The target is a DUF2171 domain-containing protein from Pseudomonadota.

Target sequence: MHAEHATIHGEVTYREGDGMPIAIPEGPVELTHADDSVTVSWKEPDENAAGVAALPRHEYDRYVKEGKIVTGGGAGGGAGDGGGD

Starting nanobody, numbered sequentially along the chain: EVQLLESGGGLVQPGGSLRLSCAASGFSIEHYFMSWVRQAPGKGPEWVSGIIGPGGKTYYADSVQGRFTISRDNSKNTLYLQMNSLRAEDTAVYYCARILSFRQTSRGTSYSFDSRGQGTLVTVSS

Predicted complex (target, then binder):
């Protein structure tokens, strides 16, 4: 089973409870699909930071349609899935 | 219905090892960020470790990095925490949780969850 990779290209946000929206960093992420959500995970080596955010499926689908989450094998062209972080 | 049942807690000497288990039902753990969270007596809860995705990408709090190993067996729908080199400050009730959001920085860790078990007590004492 292989991890699914994508790229954040634009403003994609999530919330922790009632707080202000928090932006997912632009760049490489991994996706984990469930029935009603897609969870985005990332690590930022330069900032010593990491995160995970479950997006409702309808929000995820909208971000993909808007080109803010770029998915698929084409998204991993020269940057290949084996090297994604 | 979502259920998480922790087990494997007990009394152990400093430097010892212990393996916790969390049996999940009502959902497949391989599709979620599954974590261990602990609460020491008189303290607030602390996120410890998490695992997500088909590749099993793992995350650890600085306080346990190198000593604890999170793992899972997706065919048994069970999450594990191998705890080595245990210290007195590891004494806590350990909870298995299904995480919705998680952010770790050099300044701290924040998280939210939608499901948590009843916990299993780990006591590290001479």
């Amino acid at each position: 089973m292989h991890a699914e990779h994508a790229t954040i290209h634009g403003e994609v946000t999530y919330r922790e409870g009632d707080g202000m929206p928090i932006a997912i960093p632009e760049g490489p992420v991994e996706l984990t699909h469930a029935d009603d959500s897609v969870t985005v995970s990332w690590k930022e080596p330069d900032e010593n930071a990491a995160g995970v955010a479950a997006l409702p499926r309808h929000e995820y689908d909208r971000y993909v349609k808007e080109g803010k989450i770029v998915t698929g094998g084409g998204a991993g062209g020269g940057a290949g899935d084996g090297g994604g972080d | 219905e979502v259920q998480l049942l922790e087990s494997g807690g007990g009394l152990v000497q400093p430097g010892g090892s212990l393996r916790l288990s969390c049996a999940a039902s009502g959902f497949s753990i391989e599709h979620y960020f599954m974590s261990w969270v602990r609460q020491a007596p008189g303290k607030g809860p602390e996120w410890v470790s998490g695992i997500i995705g088909p590749g099993g990408k793992t995350y650890y709090a600085d306080s346990v990095q190198g000593r604890f190993t999170i793992s899972r067996d997706n065919s048994k729908n069970t999450l594990y925490l191998q705890m080595n080199s245990l210290r007195a400050e590891d004494t806590a009730v350990y909870y298995c949780a299904r995480i919705l959001s998680f952010r770790q920085t050099s300044r701290g860790t924040s998280y939210s969850f939608d499901s948590r078990g009843q916990g299993t007590l780990v006591t590290v004492s001479s």

Every structure and outcome here reflects a computational prediction of the interface, not a laboratory measurement.

Round 1 makes the edit E30H in the binder's CDR1, where Glu30 only grazes target Thr32. Would dropping this variant mean missing a better binder?

Prediction: No, it is expected to bind about the same. Histidine is just as marginal a neighbour for target Thr32, which suggests that this position contributes little. The starting design remains the parent, the best design so far and the one that receives the next edits.

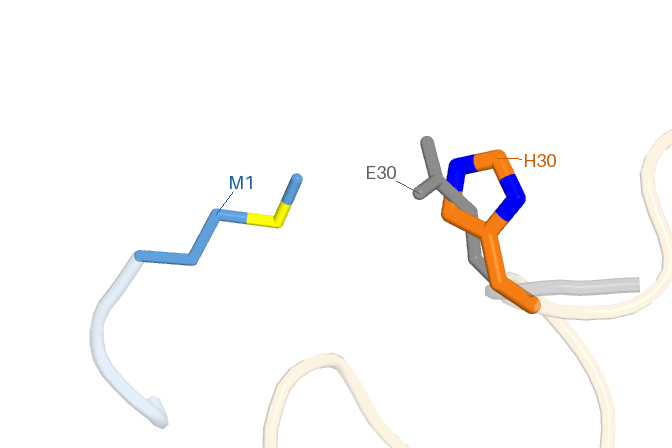
E30H near target Met1, with the old side chain gray, the new one orange and the target's residues blue. Throughout, dashed lines are the polar contacts of just the one model drawn; only those that persist from model to model count as bonds in the text.

Round 2 combines F33I/I52Q. Binder Phe33, in CDR1, rests against target Val52, while binder Ile52, in CDR2, lies on target Thr32 and Thr39. Would you expect the pair to destabilise the complex?

Prediction: Yes, the modelled complex fares far worse. Ile33 meets target Thr39 and Val52, Gln52 leaves the threonines for target Val52, and binder Tyr32 loses target Ala34. A smaller side chain and a more polar one may cover these strands less well, though neither can be blamed alone.

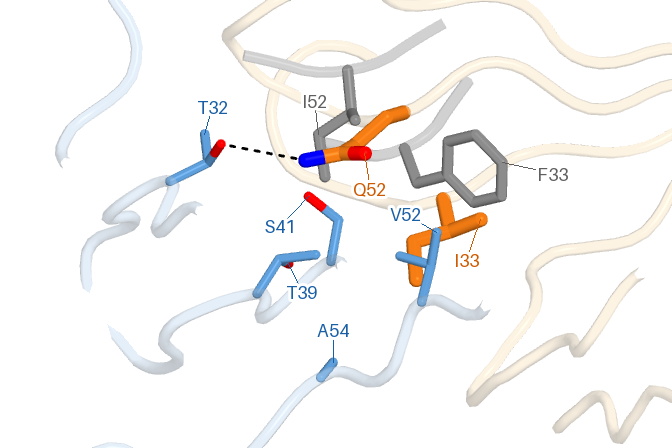
F33I/I52Q with target Thr32, Thr39, Ser41, Val52 and Ala54.

Round 3 tries H31S/F102Y. Binder His31 hydrogen-bonds to the backbone of target His33 and touches Ala34. In CDR3, Phe102 lies along target Ala50, Gly51 and Val52, pairing backbones with the valine. Would these edits compromise the binder's hold?

Prediction: Unlikely; the predicted hold stays about the same, and the parent stands. Ser31 gives up the hydrogen bond but still touches target Ala34. Tyr102 loses target Ala50 and keeps the rest, so the retained ring and backbone pairing may be enough.

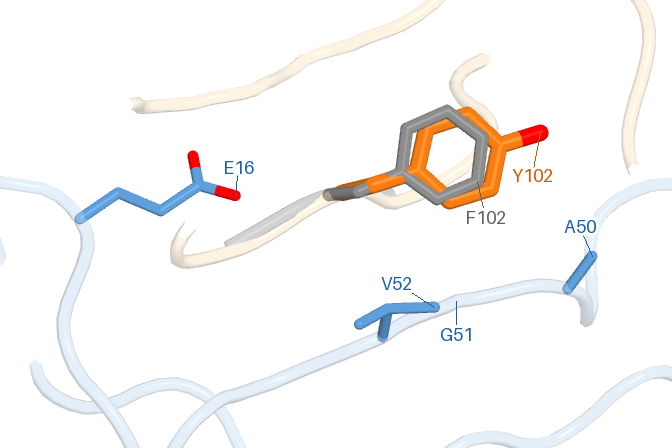
F102Y with target Glu16, Ala50, Gly51 and Val52.

Round 4 brings S110R/S112Y to CDR3. Ser110 hydrogen-bonds to Glu16 in a target loop, and Ser112 has no lasting partner on the target. Is this variant an upgrade or a downgrade?

Prediction: An upgrade in computed binding, and it becomes the parent. Arg110 forms a salt bridge with target Glu16, and Tyr112 settles against Glu16 and Gly17. Elsewhere, binder Arg103 pairs with target Glu44, and binder Thr105 meets target Ala49. A positive charge plausibly suits the acidic Glu16, but this round cannot separate the edits.

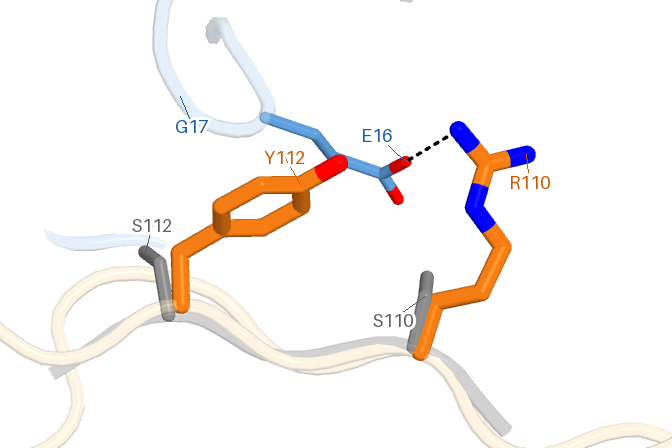
S110R/S112Y with target Glu16 and Gly17.

Round 5 tests T105N/R110H, also in CDR3. Thr105 leans on target Ala49, and Arg110 is salt-bridged to target Glu16. Does the variant bind less or more avidly than the parent?

Prediction: Less avidly, as modelled, so it is set aside. Both new residues merely brush the old partners, and binder Arg103 shifts its salt bridge from target Glu44 to Glu16. Histidine, shorter and mostly uncharged, is probably a poor substitute for arginine, although Asn105 may share the blame.

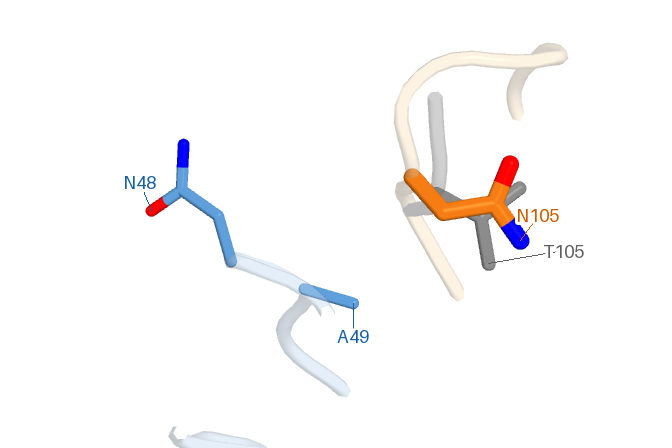
T105N with target Asn48 and Ala49.

Round 6 makes R103Y, replacing the CDR3 arginine that forms a salt bridge with target Glu44. Does this cost anything in binding?

Prediction: No, predicted binding improves, and this variant is the new parent. Tyr103 hydrogen-bonds to target Glu44 and nestles against Glu44, Ala49 and Ala50. Binder Arg110 also fits more closely against target Glu16 and gains a hydrogen bond to Tyr14. Tyrosine seems to suit this mixed surface, keeping a polar link while its ring covers small nonpolar residues.

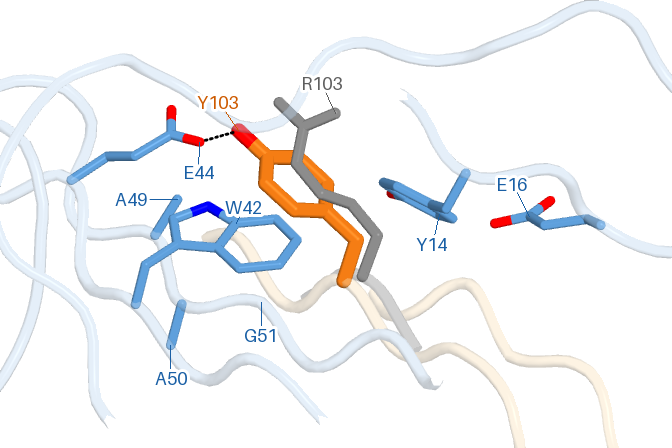
R103Y with target Trp42, Glu44, Ala49, Ala50 and their neighbours.

Round 7 introduces R110G. Binder Arg110 lies against target Glu16, pairs with its charge and hydrogen-bonds to target Tyr14. Would leaving this variant out mean missing a better binder?

Prediction: No, expected binding declines sharply. The variant has no reliable placement on the target, so its contacts cannot be read. Glycine removes the charged side chain and may also loosen CDR3, and either could explain the loss.

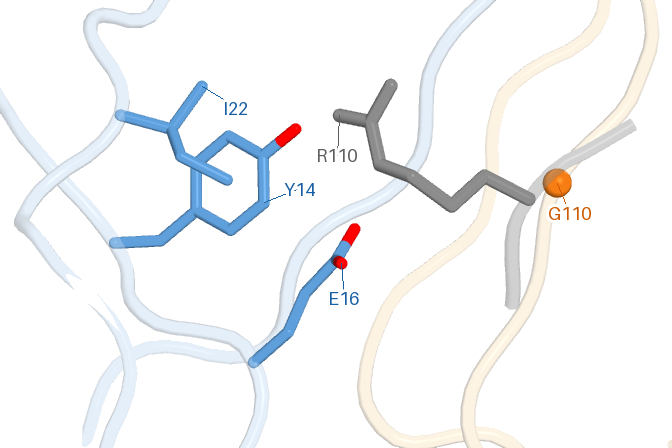
R110G overlaid on the parent's pose, with target Tyr14, Glu16 and Ile22.

Round 8 introduces Y112G. The ring of binder Tyr112 covers target Glu16 and Gly17. Would you expect its removal to destabilise the complex?

Prediction: No, computed stability stays about the same, and the parent is kept. Gly112 makes no persistent contact, and binder Arg110 loses its hydrogen bond to target Tyr14. Both the ring and that bond therefore look dispensable, which hints that Arg110 supplies most of the gain in round 4.

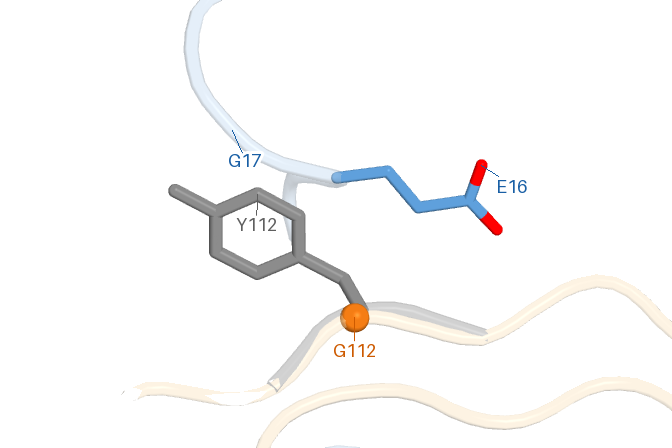
Y112G with target Glu16 and Gly17.

Round 9 tries R110Y, putting an aromatic ring where the binder's arginine engages target Tyr14 and Glu16. Would this compromise the hold on the target?

Prediction: Yes, the predicted hold is far weaker. Tyr110 finds no steady partner on the target. Size and a hydrogen-bonding group are apparently insufficient here; together with the glycine and histidine variants, this points to a need for arginine's reach and positive charge.

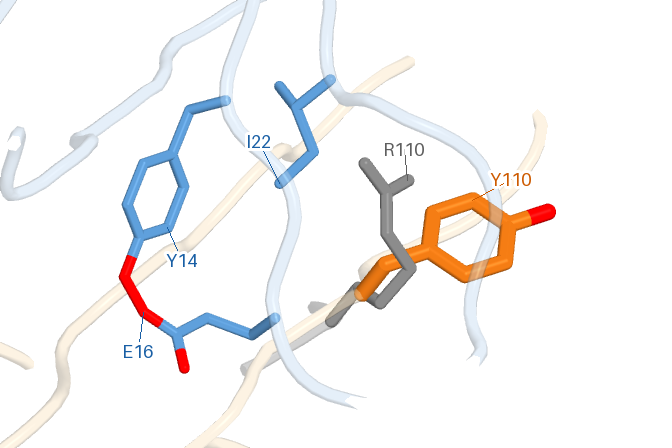
R110Y with target Tyr14, Glu16 and Ile22.

Round 10 makes S106N in CDR3, where Ser106 just skims target Asn48. For binding, is this a step up or a step down?

Prediction: Neither; it is modelled as a sideways move and is not carried forward. Asn106 rests against target Asn48 and hydrogen-bonds to it, yet the added contact brings no clear benefit. Perhaps the bond only replaces those that the amides would otherwise make with water.

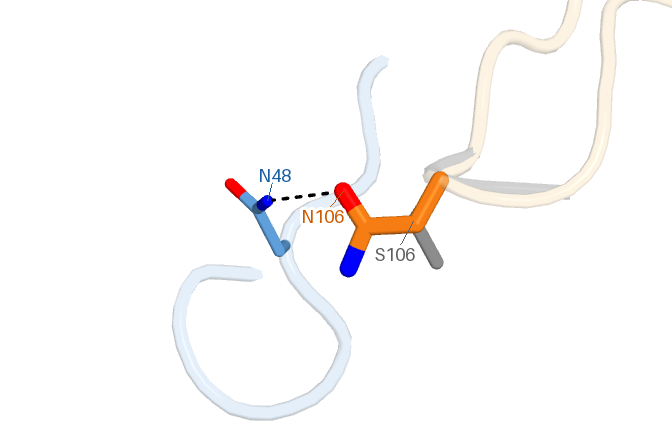
S106N with target Asn48.

Round 11 tests P54H in CDR2, where Pro54 touches Met1 at the start of the target chain. Does the variant bind less or more avidly than the parent?

Prediction: About equally avidly, as computed, so the parent stays. His54 hydrogen-bonds to the backbone of target Met1 and contacts both Met1 and His2. Chain ends are often mobile, which may be why extra contact here earns little.

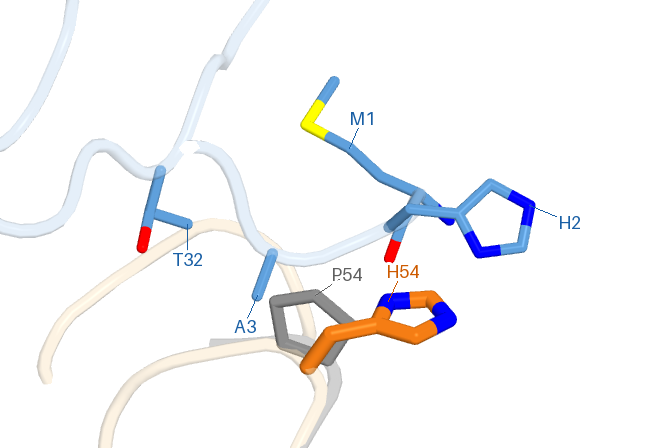
P54H with target Met1, His2, Ala3 and Thr32.

Round 12 combines G53I/Y112W. Gly53, in CDR2, makes only glancing contact with target Thr32, while binder Tyr112 sits against target Glu16 and Gly17. Does the pair cost any binding?

Prediction: Yes, a great deal of predicted binding is lost, and no dependable arrangement of the complex emerges. Both edits add bulk, so crowding is plausible at either site, but this round cannot say which.

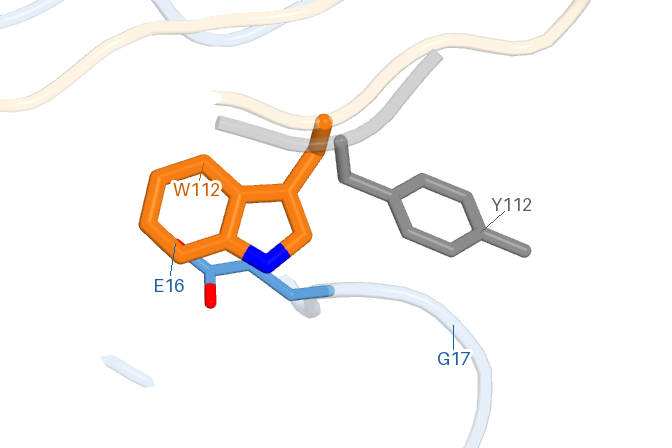
Y112W overlaid on the parent's pose, with target Glu16 and Gly17.

Round 13 brings Y32V/F33Q to CDR1. Tyr32 touches target Ala34 and hydrogen-bonds to Asp36, and binder Phe33 rests on target Val52. Would skipping this variant mean passing over a better binder?

Prediction: No, modelled binding falls steeply, and the binder's position becomes too uncertain to assign contacts. Valine cannot make tyrosine's side-chain hydrogen bond, and glutamine offers a polar group to a nonpolar partner. Either change, or both, could be responsible.

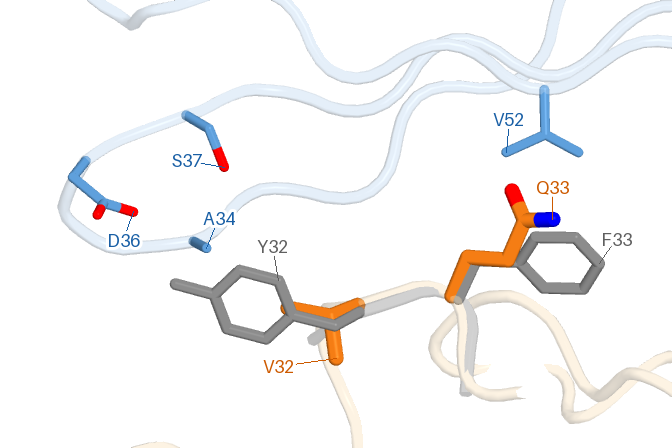
Y32V/F33Q overlaid on the parent's pose, with target Ala34, Asp36, Ser37 and Val52.

Round 14 makes G53I alone, at the binder glycine that lightly brushes target Thr32. Would you expect it to destabilise the complex?

Prediction: Yes, the complex is predicted to be much less stable, again without a trustworthy pose. This edit is enough to produce a loss like that in round 12, leaving the effect of Trp112 unknown. The slight original contact does not explain the result; CDR2 may lack room for a branched side chain, or need a backbone shape that favors glycine.

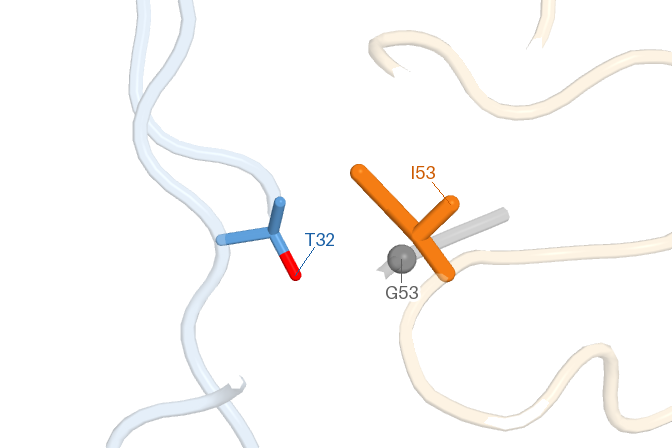
G53I with target Thr32.

Round 15 tries F33L/Y103F. Binder Phe33 contacts target Val52, while binder Tyr103 hydrogen-bonds to target Glu44 and lies against Glu44, Ala49 and Ala50. Would these edits loosen the binder's grip?

Prediction: Yes, the expected grip is far poorer, with no convincing placement on the target. Leucine stays nonpolar but lacks the flat ring, and phenylalanine lacks the hydroxyl for target Glu44. Either feature may matter, as neither edit is tested alone.

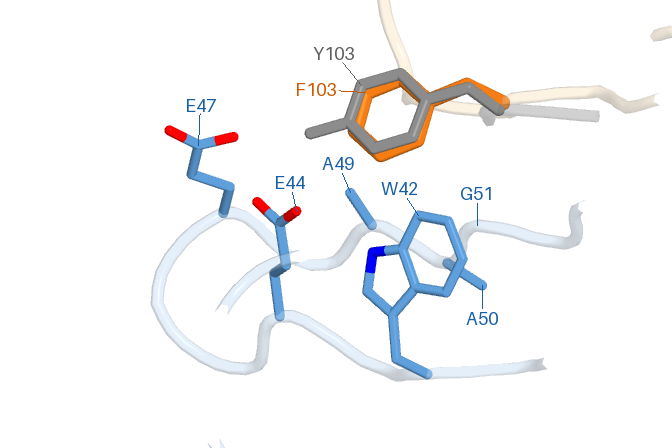
Y103F with target Trp42, Glu44, Ala49, Ala50 and their neighbours.

Round 16 combines Y32H/F102K. Binder Tyr32 engages target Ala34 and Asp36, and binder Phe102 both leans on target Val52 and pairs with its backbone. Is the variant an upgrade or a downgrade?

Prediction: A large downgrade in computed binding, with a pose too uncertain to interpret. Lysine brings a charge to a nonpolar patch that accepts tyrosine in round 3, and the shorter His32 may not reach target Asp36. Their separate effects remain unresolved.

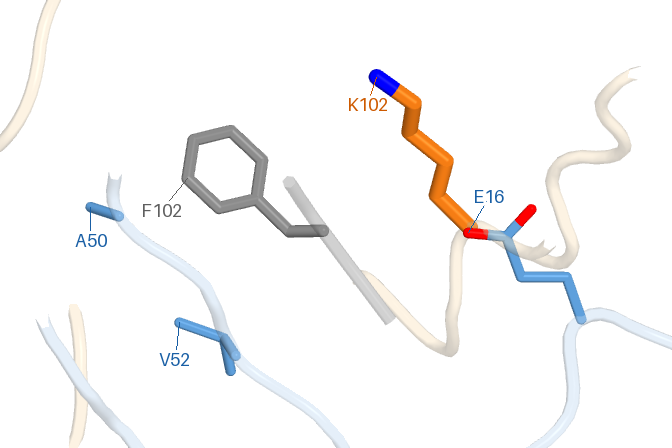
F102K overlaid on the parent's pose, with target Glu16, Ala50 and Val52.

The best design overall is the parent from round 6, which carries R103Y/S110R/S112Y. It is predicted to bind far better than the starting nanobody, with a confidently modelled interface.

Final sequence: EVQLLESGGGLVQPGGSLRLSCAASGFSIEHYFMSWVRQAPGKGPEWVSGIIGPGGKTYYADSVQGRFTISRDNSKNTLYLQMNSLRAEDTAVYYCARILSFYQTSRGTRYYFDSRGQGTLVTVSS

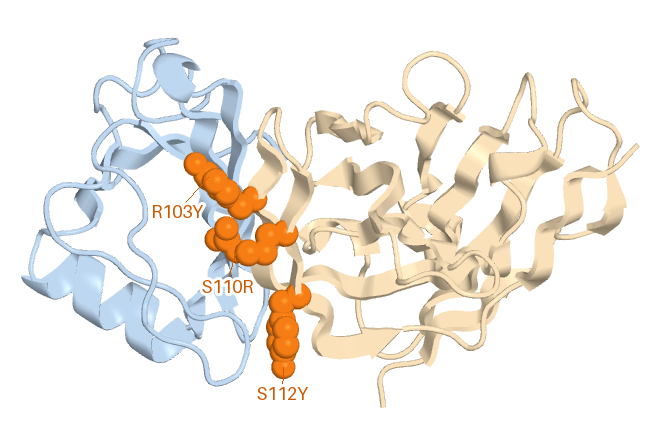
The whole final complex, with the target pale blue, the binder pale orange and the side chains that differ from the start as orange spheres.

For this target, the predictions favor a CDR3 that pairs with a strand, the backbones of binder Leu100, Phe102 and Gln104 bonding to those of target Ala54, Val52 and Ala50. They favor a long, positive arginine at binder position 110 for target Glu16, and tyrosine at 103 to link to target Glu44 while covering Ala49 and Ala50. Aromatic residues at binder positions 32, 33 and 102, facing target Ala34, Asp36 and Val52, look worth keeping, as does binder Ile52 against target Thr32 and Thr39, although that evidence comes from paired edits.

The changes to avoid, on these predictions, are removing the charge at binder position 110, putting a bulky residue such as isoleucine at 53 and, less certainly, trading away those aromatic rings. Binder positions 30, 31, 54, 106 and 112 tolerate the replacements tried, and extra hydrogen bonds to target Met1 or Asn48 bring no clear predicted gain.